# Mutating a minibinder against ribosomal protein bS6

The target was bS6, a protein of the small ribosomal subunit, from Lebetimonas. Its binding site spanned a sheet of strands and the neighbouring loops and helices. In the starting model, an 80-residue minibinder paired one strand with the sheet's edge and laid its second helix across the face.

Target sequence: MIRHYETMFILKPTLTDEEKEKNLQNMQELIAKEGGEVVALDKIGIRELAYPIKKFERGDYYIIYYKAPSNAMLELERQMRYNEDLLRFMTVKYENKKEIKRWEEMAKNVQ

Starting binder: QDEDDDDDRYTIYFSDPDDDDTVKLVYYDNGEISEVHDDGDVDADAFSQFFSANGPLLRESRRDFLILFFDFLFRLLRRQ

Backbone model:
């Protein structure tokens, strides 16, 4: 069953642009490998953290919008859990058909 | 047949890379929480306070709400 997902994640702000891009590519490739489709990637930018994480006071925030089977989302989160470049992540699963339309609008506005 | 069977329902999975705990929340657009799955570390009063204070933002700007909610969940895991 294909579901609509948003995964917000924070990368360490000290990563180089190449390291950040590699992280983004790895996530997108994993989603595709597991039968999903990346629809949009929102690069929110560097923001202050609510409190320091691993001594970082700022983080680079992203939202990835994707449609995937649940196993793809779970595998993405499993790999993010062991990714030392990530500070935090959170996934929202959309089951509400009204909010799926909002999801589609938000993803379209990134593109 | 009643067409209002689609609720403003979401499921959130929140995980900390430095912690094996995963929080699963089921909540509604009005801020009501219907389900929390965790091994007993979730502070229900903290969630109620957050949704009471920030519920309107969920309807005005989902993106801004999720950023605030993400930071709130992170603080909650550090509250130990």
């Amino acid at each position: 069953m294909i579901r609509h997902y948003e995964t917000m994640f924070i990368l360490k702000p000290t990563l180089t642009d190449e390291e950040k891009e590699k992280n983004l590519q790895n996530m997108q490739e994993l989603i595709a490998k597991e039968g999903g489709e990346v629809v949009a990637l929102d690069k929110i930018g560097i923001r202050e953290l609510a409190y320091p994480i691993k001594k970082f006071e700022r983080g680079d925030y992203y939202i990835i919008y994707y449609k995937a089977p649940s196993n793809a989302m779970l595998e993405l989160e499993r790999q993010m859990r062991y990714n030392e470049d990530l500070l935090r992540f959170m996934t929202v699963k959309y089951e509400n058909k009204k909010e799926i339309k909002r999801w589609e609008e938000m993803a379209k506005n990134v593109q | 047949q009643d067409e209002d069977d689609d609720d403003d329902r979401y499921t959130i999975y929140f995980s900390d890379p430095d912690d094996d705990d995963t929080v699963k929340l089921v909540y509604y657009d009005n801020g009501e929480i219907s389900e929390v799955h965790d091994d007993g570390d979730v502070d229900a009063d903290a969630f109620s306070q957050f949704f009471s204070a920030n519920g309107p933002l969920l309807r005005e700007s989902r993106r801004d709400f999720l950023i605030l909610f993400f930071d709130f969940l992170f603080r909650l895991l550090r509250r130990q």

All structures and binding effects here came from computation, not measurement. Each step mutated the binder and was compared with the reference, meaning the best design up to that point.

## 1. p.Arg9His and p.Ile67Pro

With p.Arg9His and p.Ile67Pro, the predicted direction of binding was downward. Binder Arg9 had formed a salt bridge with target Glu95, while Ile67 had rested against target Met8, Ile44 and Arg47. The variant could not be placed reliably and was dropped. Proline may have disrupted the helix, although neither mutation was tested alone.

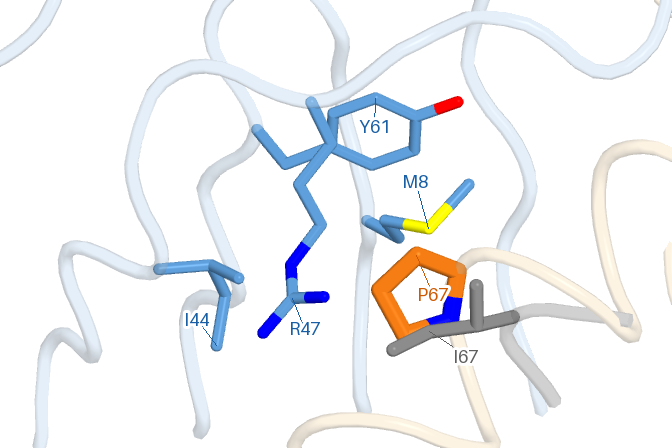
The p.Ile67Pro site, with the old side chain gray, the new one orange, and target Met8, Ile44, Arg47 and Tyr61 blue. Each close-up shows one of several predicted models, with close polar atoms joined by dashes; the text goes by what most predictions agree on, which may be fewer bonds.

## 2. p.Leu66Ile and p.Phe70Leu

In the p.Leu66Ile and p.Phe70Leu variant, predicted recognition of the target was poorer. On the binder helix, Leu66 had only grazed the target, whereas Phe70 had nestled among target Met8, Ile10, Tyr61, Arg88, Phe89 and Met90. Leucine perhaps underfilled this largely hydrophobic patch, but no dependable complex emerged to show it. The reference stood.

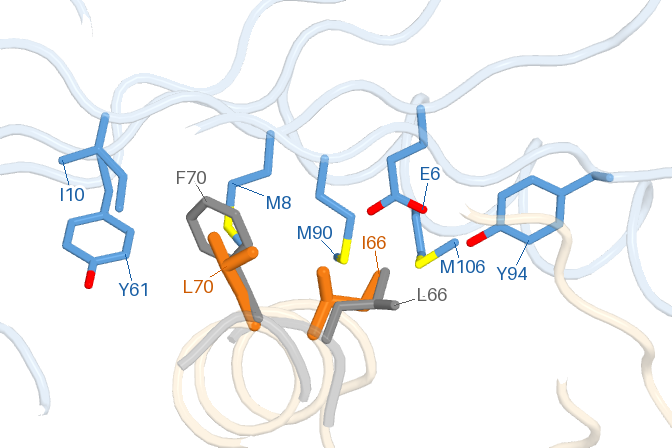
The p.Leu66Ile and p.Phe70Leu sites beside target Met8, Ile10, Tyr61 and Met90.

## 3. p.Arg9Asn and p.Leu73Phe

The p.Arg9Asn and p.Leu73Phe variant's predicted affinity probably stayed level with the reference. Binder position 9 lost its salt bridge to target Glu95, and position 73 lost contact with target Met90. In possible compensation, binder Phe69 reached Met90 and binder Tyr10 hydrogen-bonded to target Arg102. Neither mutation was kept.

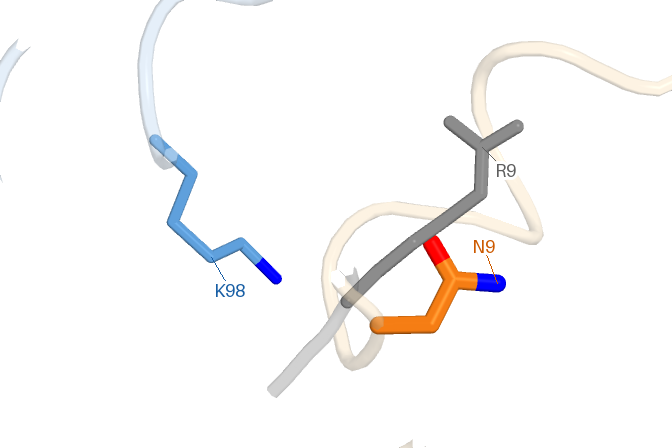
The p.Arg9Asn site near target Lys98, with the old binder laid onto the new pose.

## 4. p.Arg9Gln and p.Asp29Arg

When p.Arg9Gln and p.Asp29Arg went into the binder, computed affinity fell. Binder Arg9 had paired with target Glu95, and loop residue Asp29 had sat near the similarly charged target Glu99. Reversing that charge might have seemed helpful, but the pose became uncertain, leaving the decline unexplained. Both were discarded.

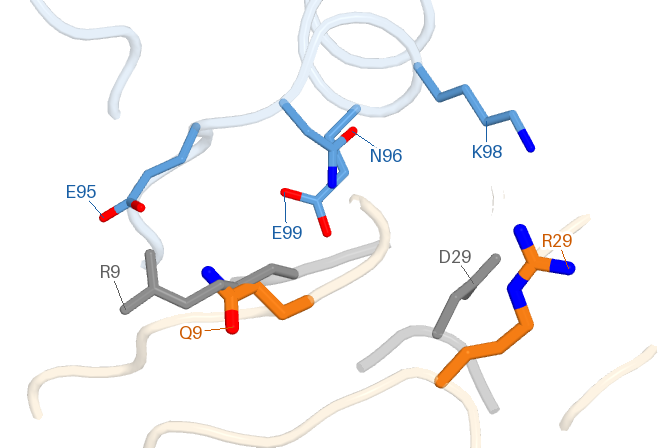
The p.Arg9Gln and p.Asp29Arg sites with target Glu95, Asn96, Lys98 and Glu99.

## 5. p.Phe69Leu and p.Phe74Ile

The p.Phe69Leu and p.Phe74Ile variant seemed, in the model, to bind more strongly than the reference, and replaced it. Binder position 69 made no consistent contact before or after. Further along the helix, Ile74 kept target Tyr51 and Arg88 but exchanged Ile53 for Ala50.

Elsewhere some packing disappeared, while binder Ile12 reached target Val92, binder Phe70 reached target Phe9, and binder Ser15 gained a backbone hydrogen bond with target Phe89. The smaller side chains may have let helix and strand settle better.

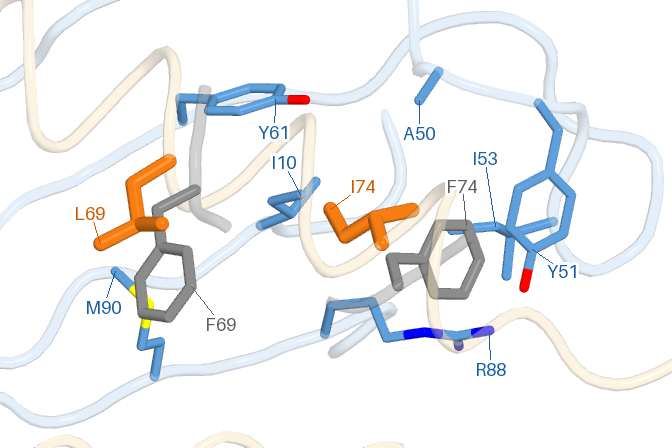
The p.Phe69Leu and p.Phe74Ile sites with target Ala50, Tyr51, Ile53, Arg88 and Met90.

## 6. p.Arg9Gln and p.Tyr13Leu

With p.Arg9Gln and p.Tyr13Leu, predicted binding moved in neither direction, and the reference stayed. Binder Gln9 gave up the salt bridge to target Glu95 and merely brushed Asn96. Binder Leu13 preserved the backbone bond to target Thr91 and packing against Met73, adding contact with Glu77. Glutamine's tolerance here suggested that p.Asp29Arg had contributed to the decline in step 4.

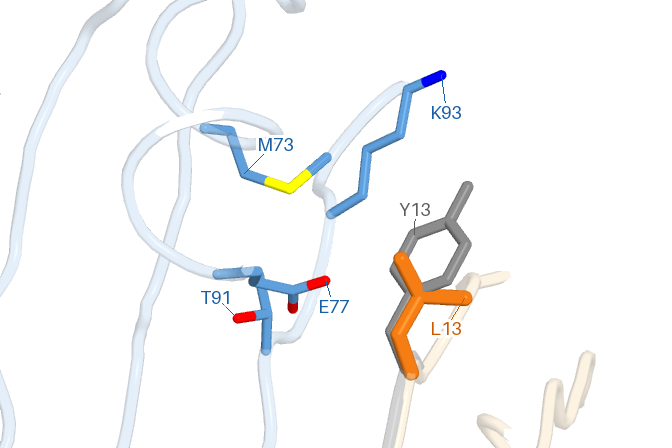
The p.Tyr13Leu site with target Met73, Glu77, Thr91 and Lys93.

## 7. p.Phe14Leu and p.Ile67Phe

In the p.Phe14Leu and p.Ile67Phe variant, modelled recognition was poorer. Binder strand residue Phe14 had covered target Met90, and helix residue Ile67 had met target Met8, Ile44 and Arg47. Reduced strand packing or an awkwardly oriented new ring could have been responsible, but no trustworthy pose was available. The pair was dropped.

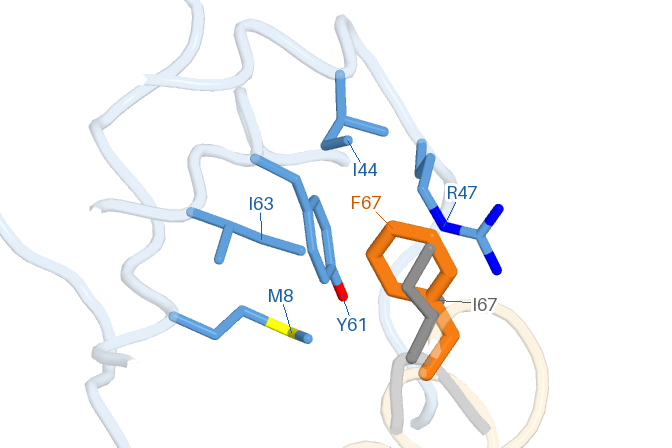
The p.Ile67Phe site with target Met8, Ile44, Arg47, Tyr61 and Ile63.

## 8. p.Phe14Trp

The p.Phe14Trp variant's computed affinity probably remained level with the reference. The larger ring kept target Met90 and added Arg88, but losses elsewhere included the backbone bond between binder Ser15 and target Phe89. Gains and losses apparently cancelled, and phenylalanine stayed.

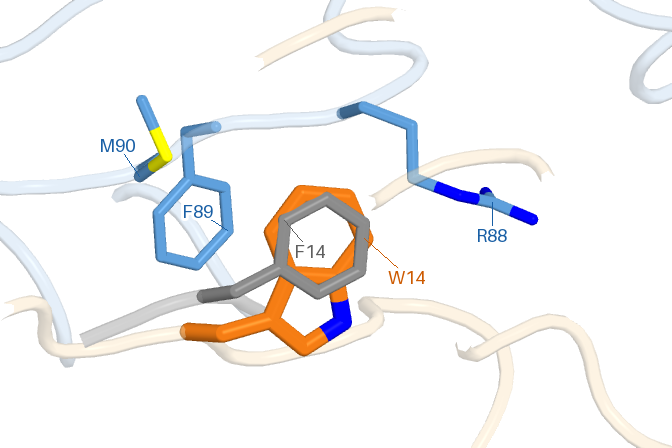
The p.Phe14Trp site with target Arg88, Phe89 and Met90.

## 9. p.Asp6Gln and p.Arg63His

When p.Asp6Gln and p.Arg63His were introduced, predicted affinity fell. Binder loop residue Asp6 had lacked a stable partner, whereas helix residue Arg63 had formed a salt bridge with target Asp42. Histidine, shorter and mostly neutral, plausibly could not sustain that pairing, though the complex was too uncertain to confirm it. Neither was retained.

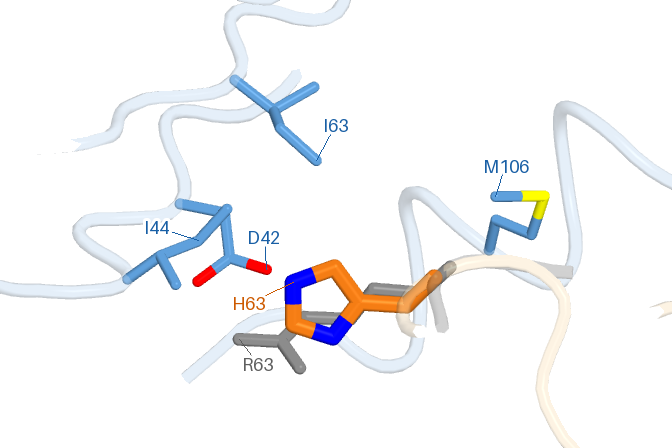
The p.Arg63His site with target Asp42, Ile44, Ile63 and Met106.

## 10. p.Tyr10Trp and p.Thr22Ser

The p.Tyr10Trp and p.Thr22Ser variant was predicted to bind about as strongly as the reference. Binder Tyr10 had contacted target Tyr94 and Glu99 and hydrogen-bonded to Arg102, while binder Thr22 had hydrogen-bonded to target Arg81. Both replacements made only glancing contacts. New interactions, including a salt bridge from binder Asp18 to target Arg88, may have compensated. The reference was unchanged.

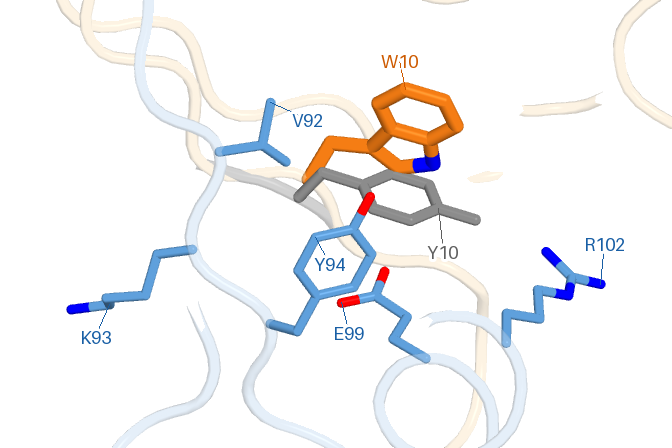
The p.Tyr10Trp site with target Val92, Tyr94, Glu99 and Arg102.

## 11. p.Arg62Met and p.Ile67Trp

With p.Arg62Met and p.Ile67Trp, predicted binding showed no clear shift. Binder Met62 packed against target Tyr94, Arg102 and Met106 without arginine's positive charge. Binder Trp67 extended its position's contacts to target Tyr61 and Ile63, so bulk could be accommodated there. However, binder Asp71 lost its hydrogen bond to target Tyr61, one possible offset. Neither mutation was carried forward.

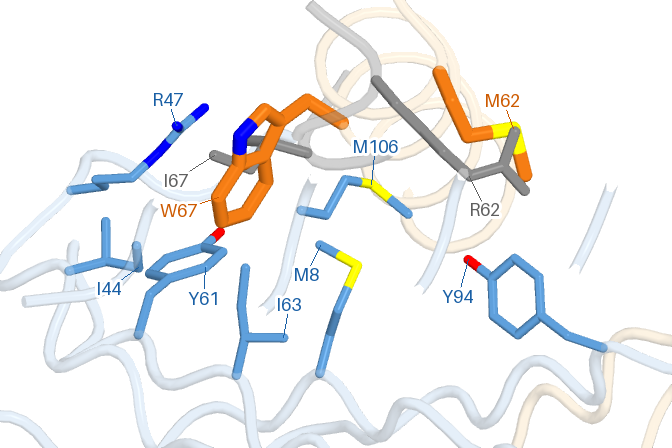
The p.Arg62Met and p.Ile67Trp sites with target Met8, Ile44, Tyr61, Tyr94 and Met106.

## 12. p.Thr11Val

In the p.Thr11Val variant, predicted recognition was intact. This binder strand position hydrogen-bonded to target Lys93 through its backbone both before and after. Swapping a hydroxyl for a methyl added no contact, and threonine stayed.

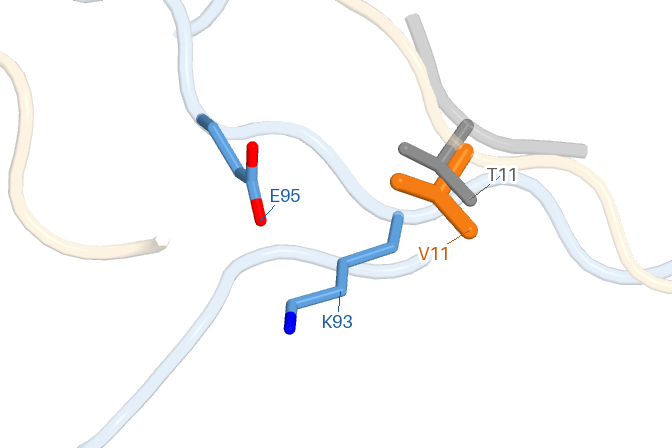
The p.Thr11Val site with target Lys93 and Glu95.

## 13. p.Arg62Leu

The p.Arg62Leu variant's predicted affinity probably rose above the reference, and the mutation was kept. Binder Arg62 had leaned on target Tyr94 and Met106 while holding a positive charge near Arg102. Leucine packed against all three, and the backbone of binder Leu58 gained a hydrogen bond to target Arg102.

Relief of repulsion likely helped. Methionine had also removed the charge in step 11, so either leucine's shape mattered or the accompanying tryptophan had masked a benefit.

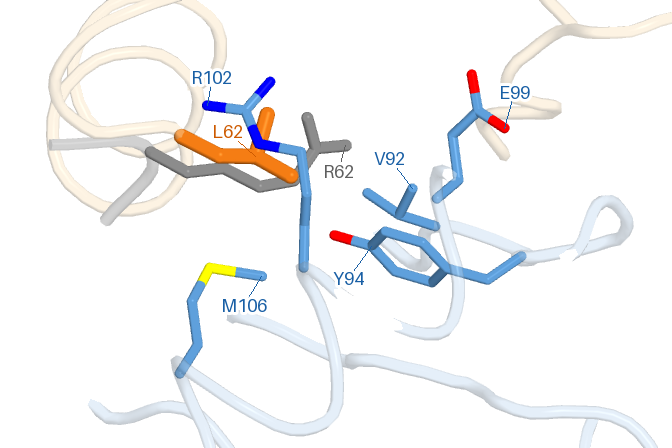
The p.Arg62Leu site with target Tyr94, Arg102 and Met106.

## 14. p.Asp8Arg and p.Phe70Arg

When p.Asp8Arg and p.Phe70Arg entered the binder, computed affinity fell steeply. Binder Asp8 had only skimmed target Asn96, but Phe70 had filled the patch around target Met8, Ile10, Tyr61 and Met90. No credible pose remained, and the pair was rejected. Burying a charge in place of that ring was the likelier cause.

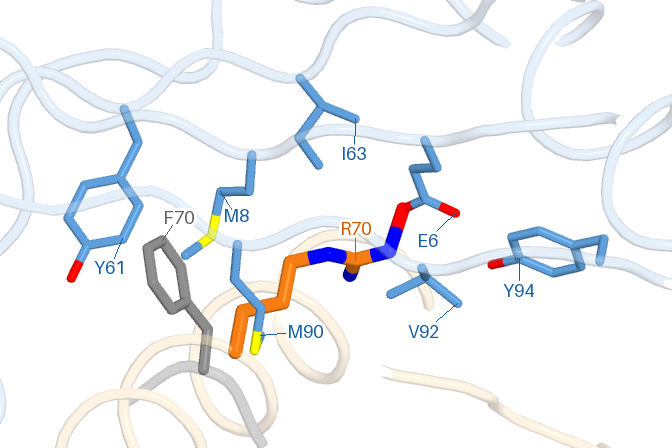
The p.Phe70Arg site with target Met8, Tyr61, Met90 and Val92.

## 15. p.Asp8Lys and p.Thr11Ile

The p.Asp8Lys and p.Thr11Ile variant appeared, by prediction, to bind more strongly, and became the reference. Binder Lys8 lay against target Glu95 and made a backbone hydrogen bond to Asn96, which aspartate had scarcely reached. Binder Ile11 kept its backbone bond to target Lys93 and, unlike valine, packed against Lys93 and Glu95. Longer reach and a more compatible charge may both have contributed.

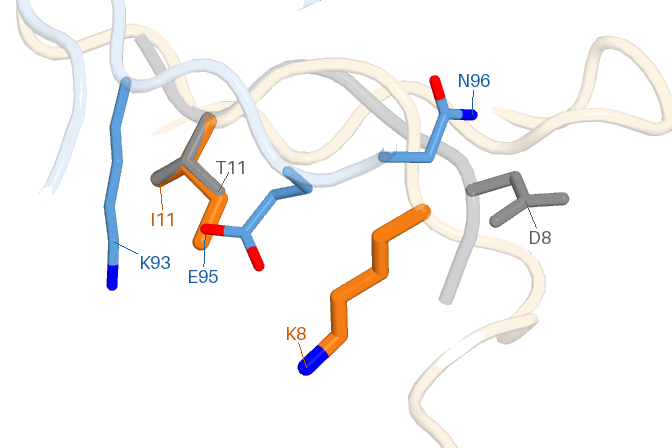
The p.Asp8Lys and p.Thr11Ile sites with target Lys93, Glu95 and Asn96.

## 16. p.Tyr13Arg and p.Ser15Val

With p.Tyr13Arg and p.Ser15Val, the predicted direction of binding was upward, and both were kept. Binder Arg13 retained its contacts with target Met73 and Thr91 and added a salt bridge to Glu77, which leucine could not have offered. Binder Val15 traded serine's hydrogen bond to target Arg81 for packing, while staying paired with Phe89. Charge complementarity and valine's preference for strands were both plausible causes.

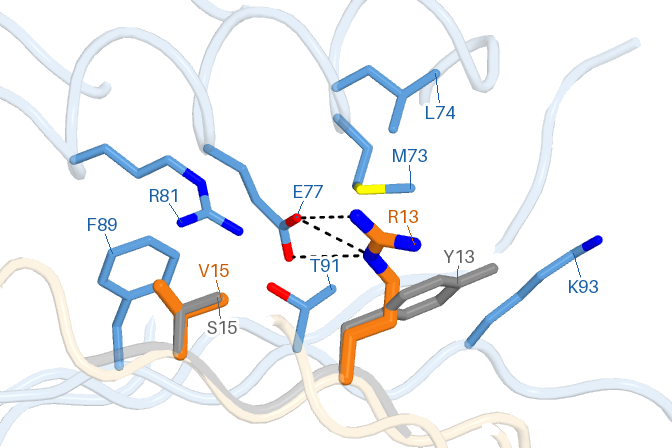
The p.Tyr13Arg and p.Ser15Val sites with target Met73, Glu77, Arg81 and Phe89.

## What the predictions favored

The design from step 16 was the best overall, with predicted binding far better than that of the start.

Final binder: QDEDDDDKRYIIRFVDPDDDDTVKLVYYDNGEISEVHDDGDVDADAFSQFFSANGPLLRESLRDFLILLFDFLIRLLRRQ

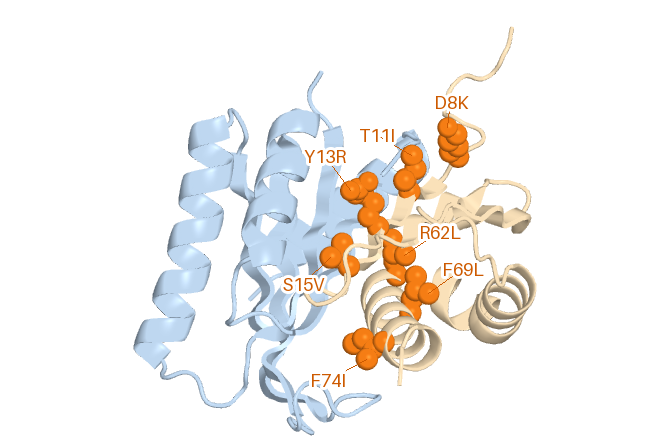
The final complex, with the target pale blue, the binder pale orange, and side chains that differ from the start as orange spheres.

The predictions favored a binder strand paired by backbone bonds to target Phe89, Thr91, Lys93 and Glu95. Its preferred combination had branched hydrophobic side chains at binder positions 11 and 15, an aromatic at 14, arginine at 13 facing target Glu77, and a loop lysine at 8 beside target Glu95.

On the binder helix, they favored phenylalanine at 70 over the hydrophobic sheet face, leucine at 62 beside target Arg102, arginine at 63 opposite target Asp42, and aliphatic residues at 67, 69 and 74. The changes to avoid, all inferred from paired mutations, were chiefly a smaller or charged residue at 70, proline within the helix, and loss of the positive charge at 63.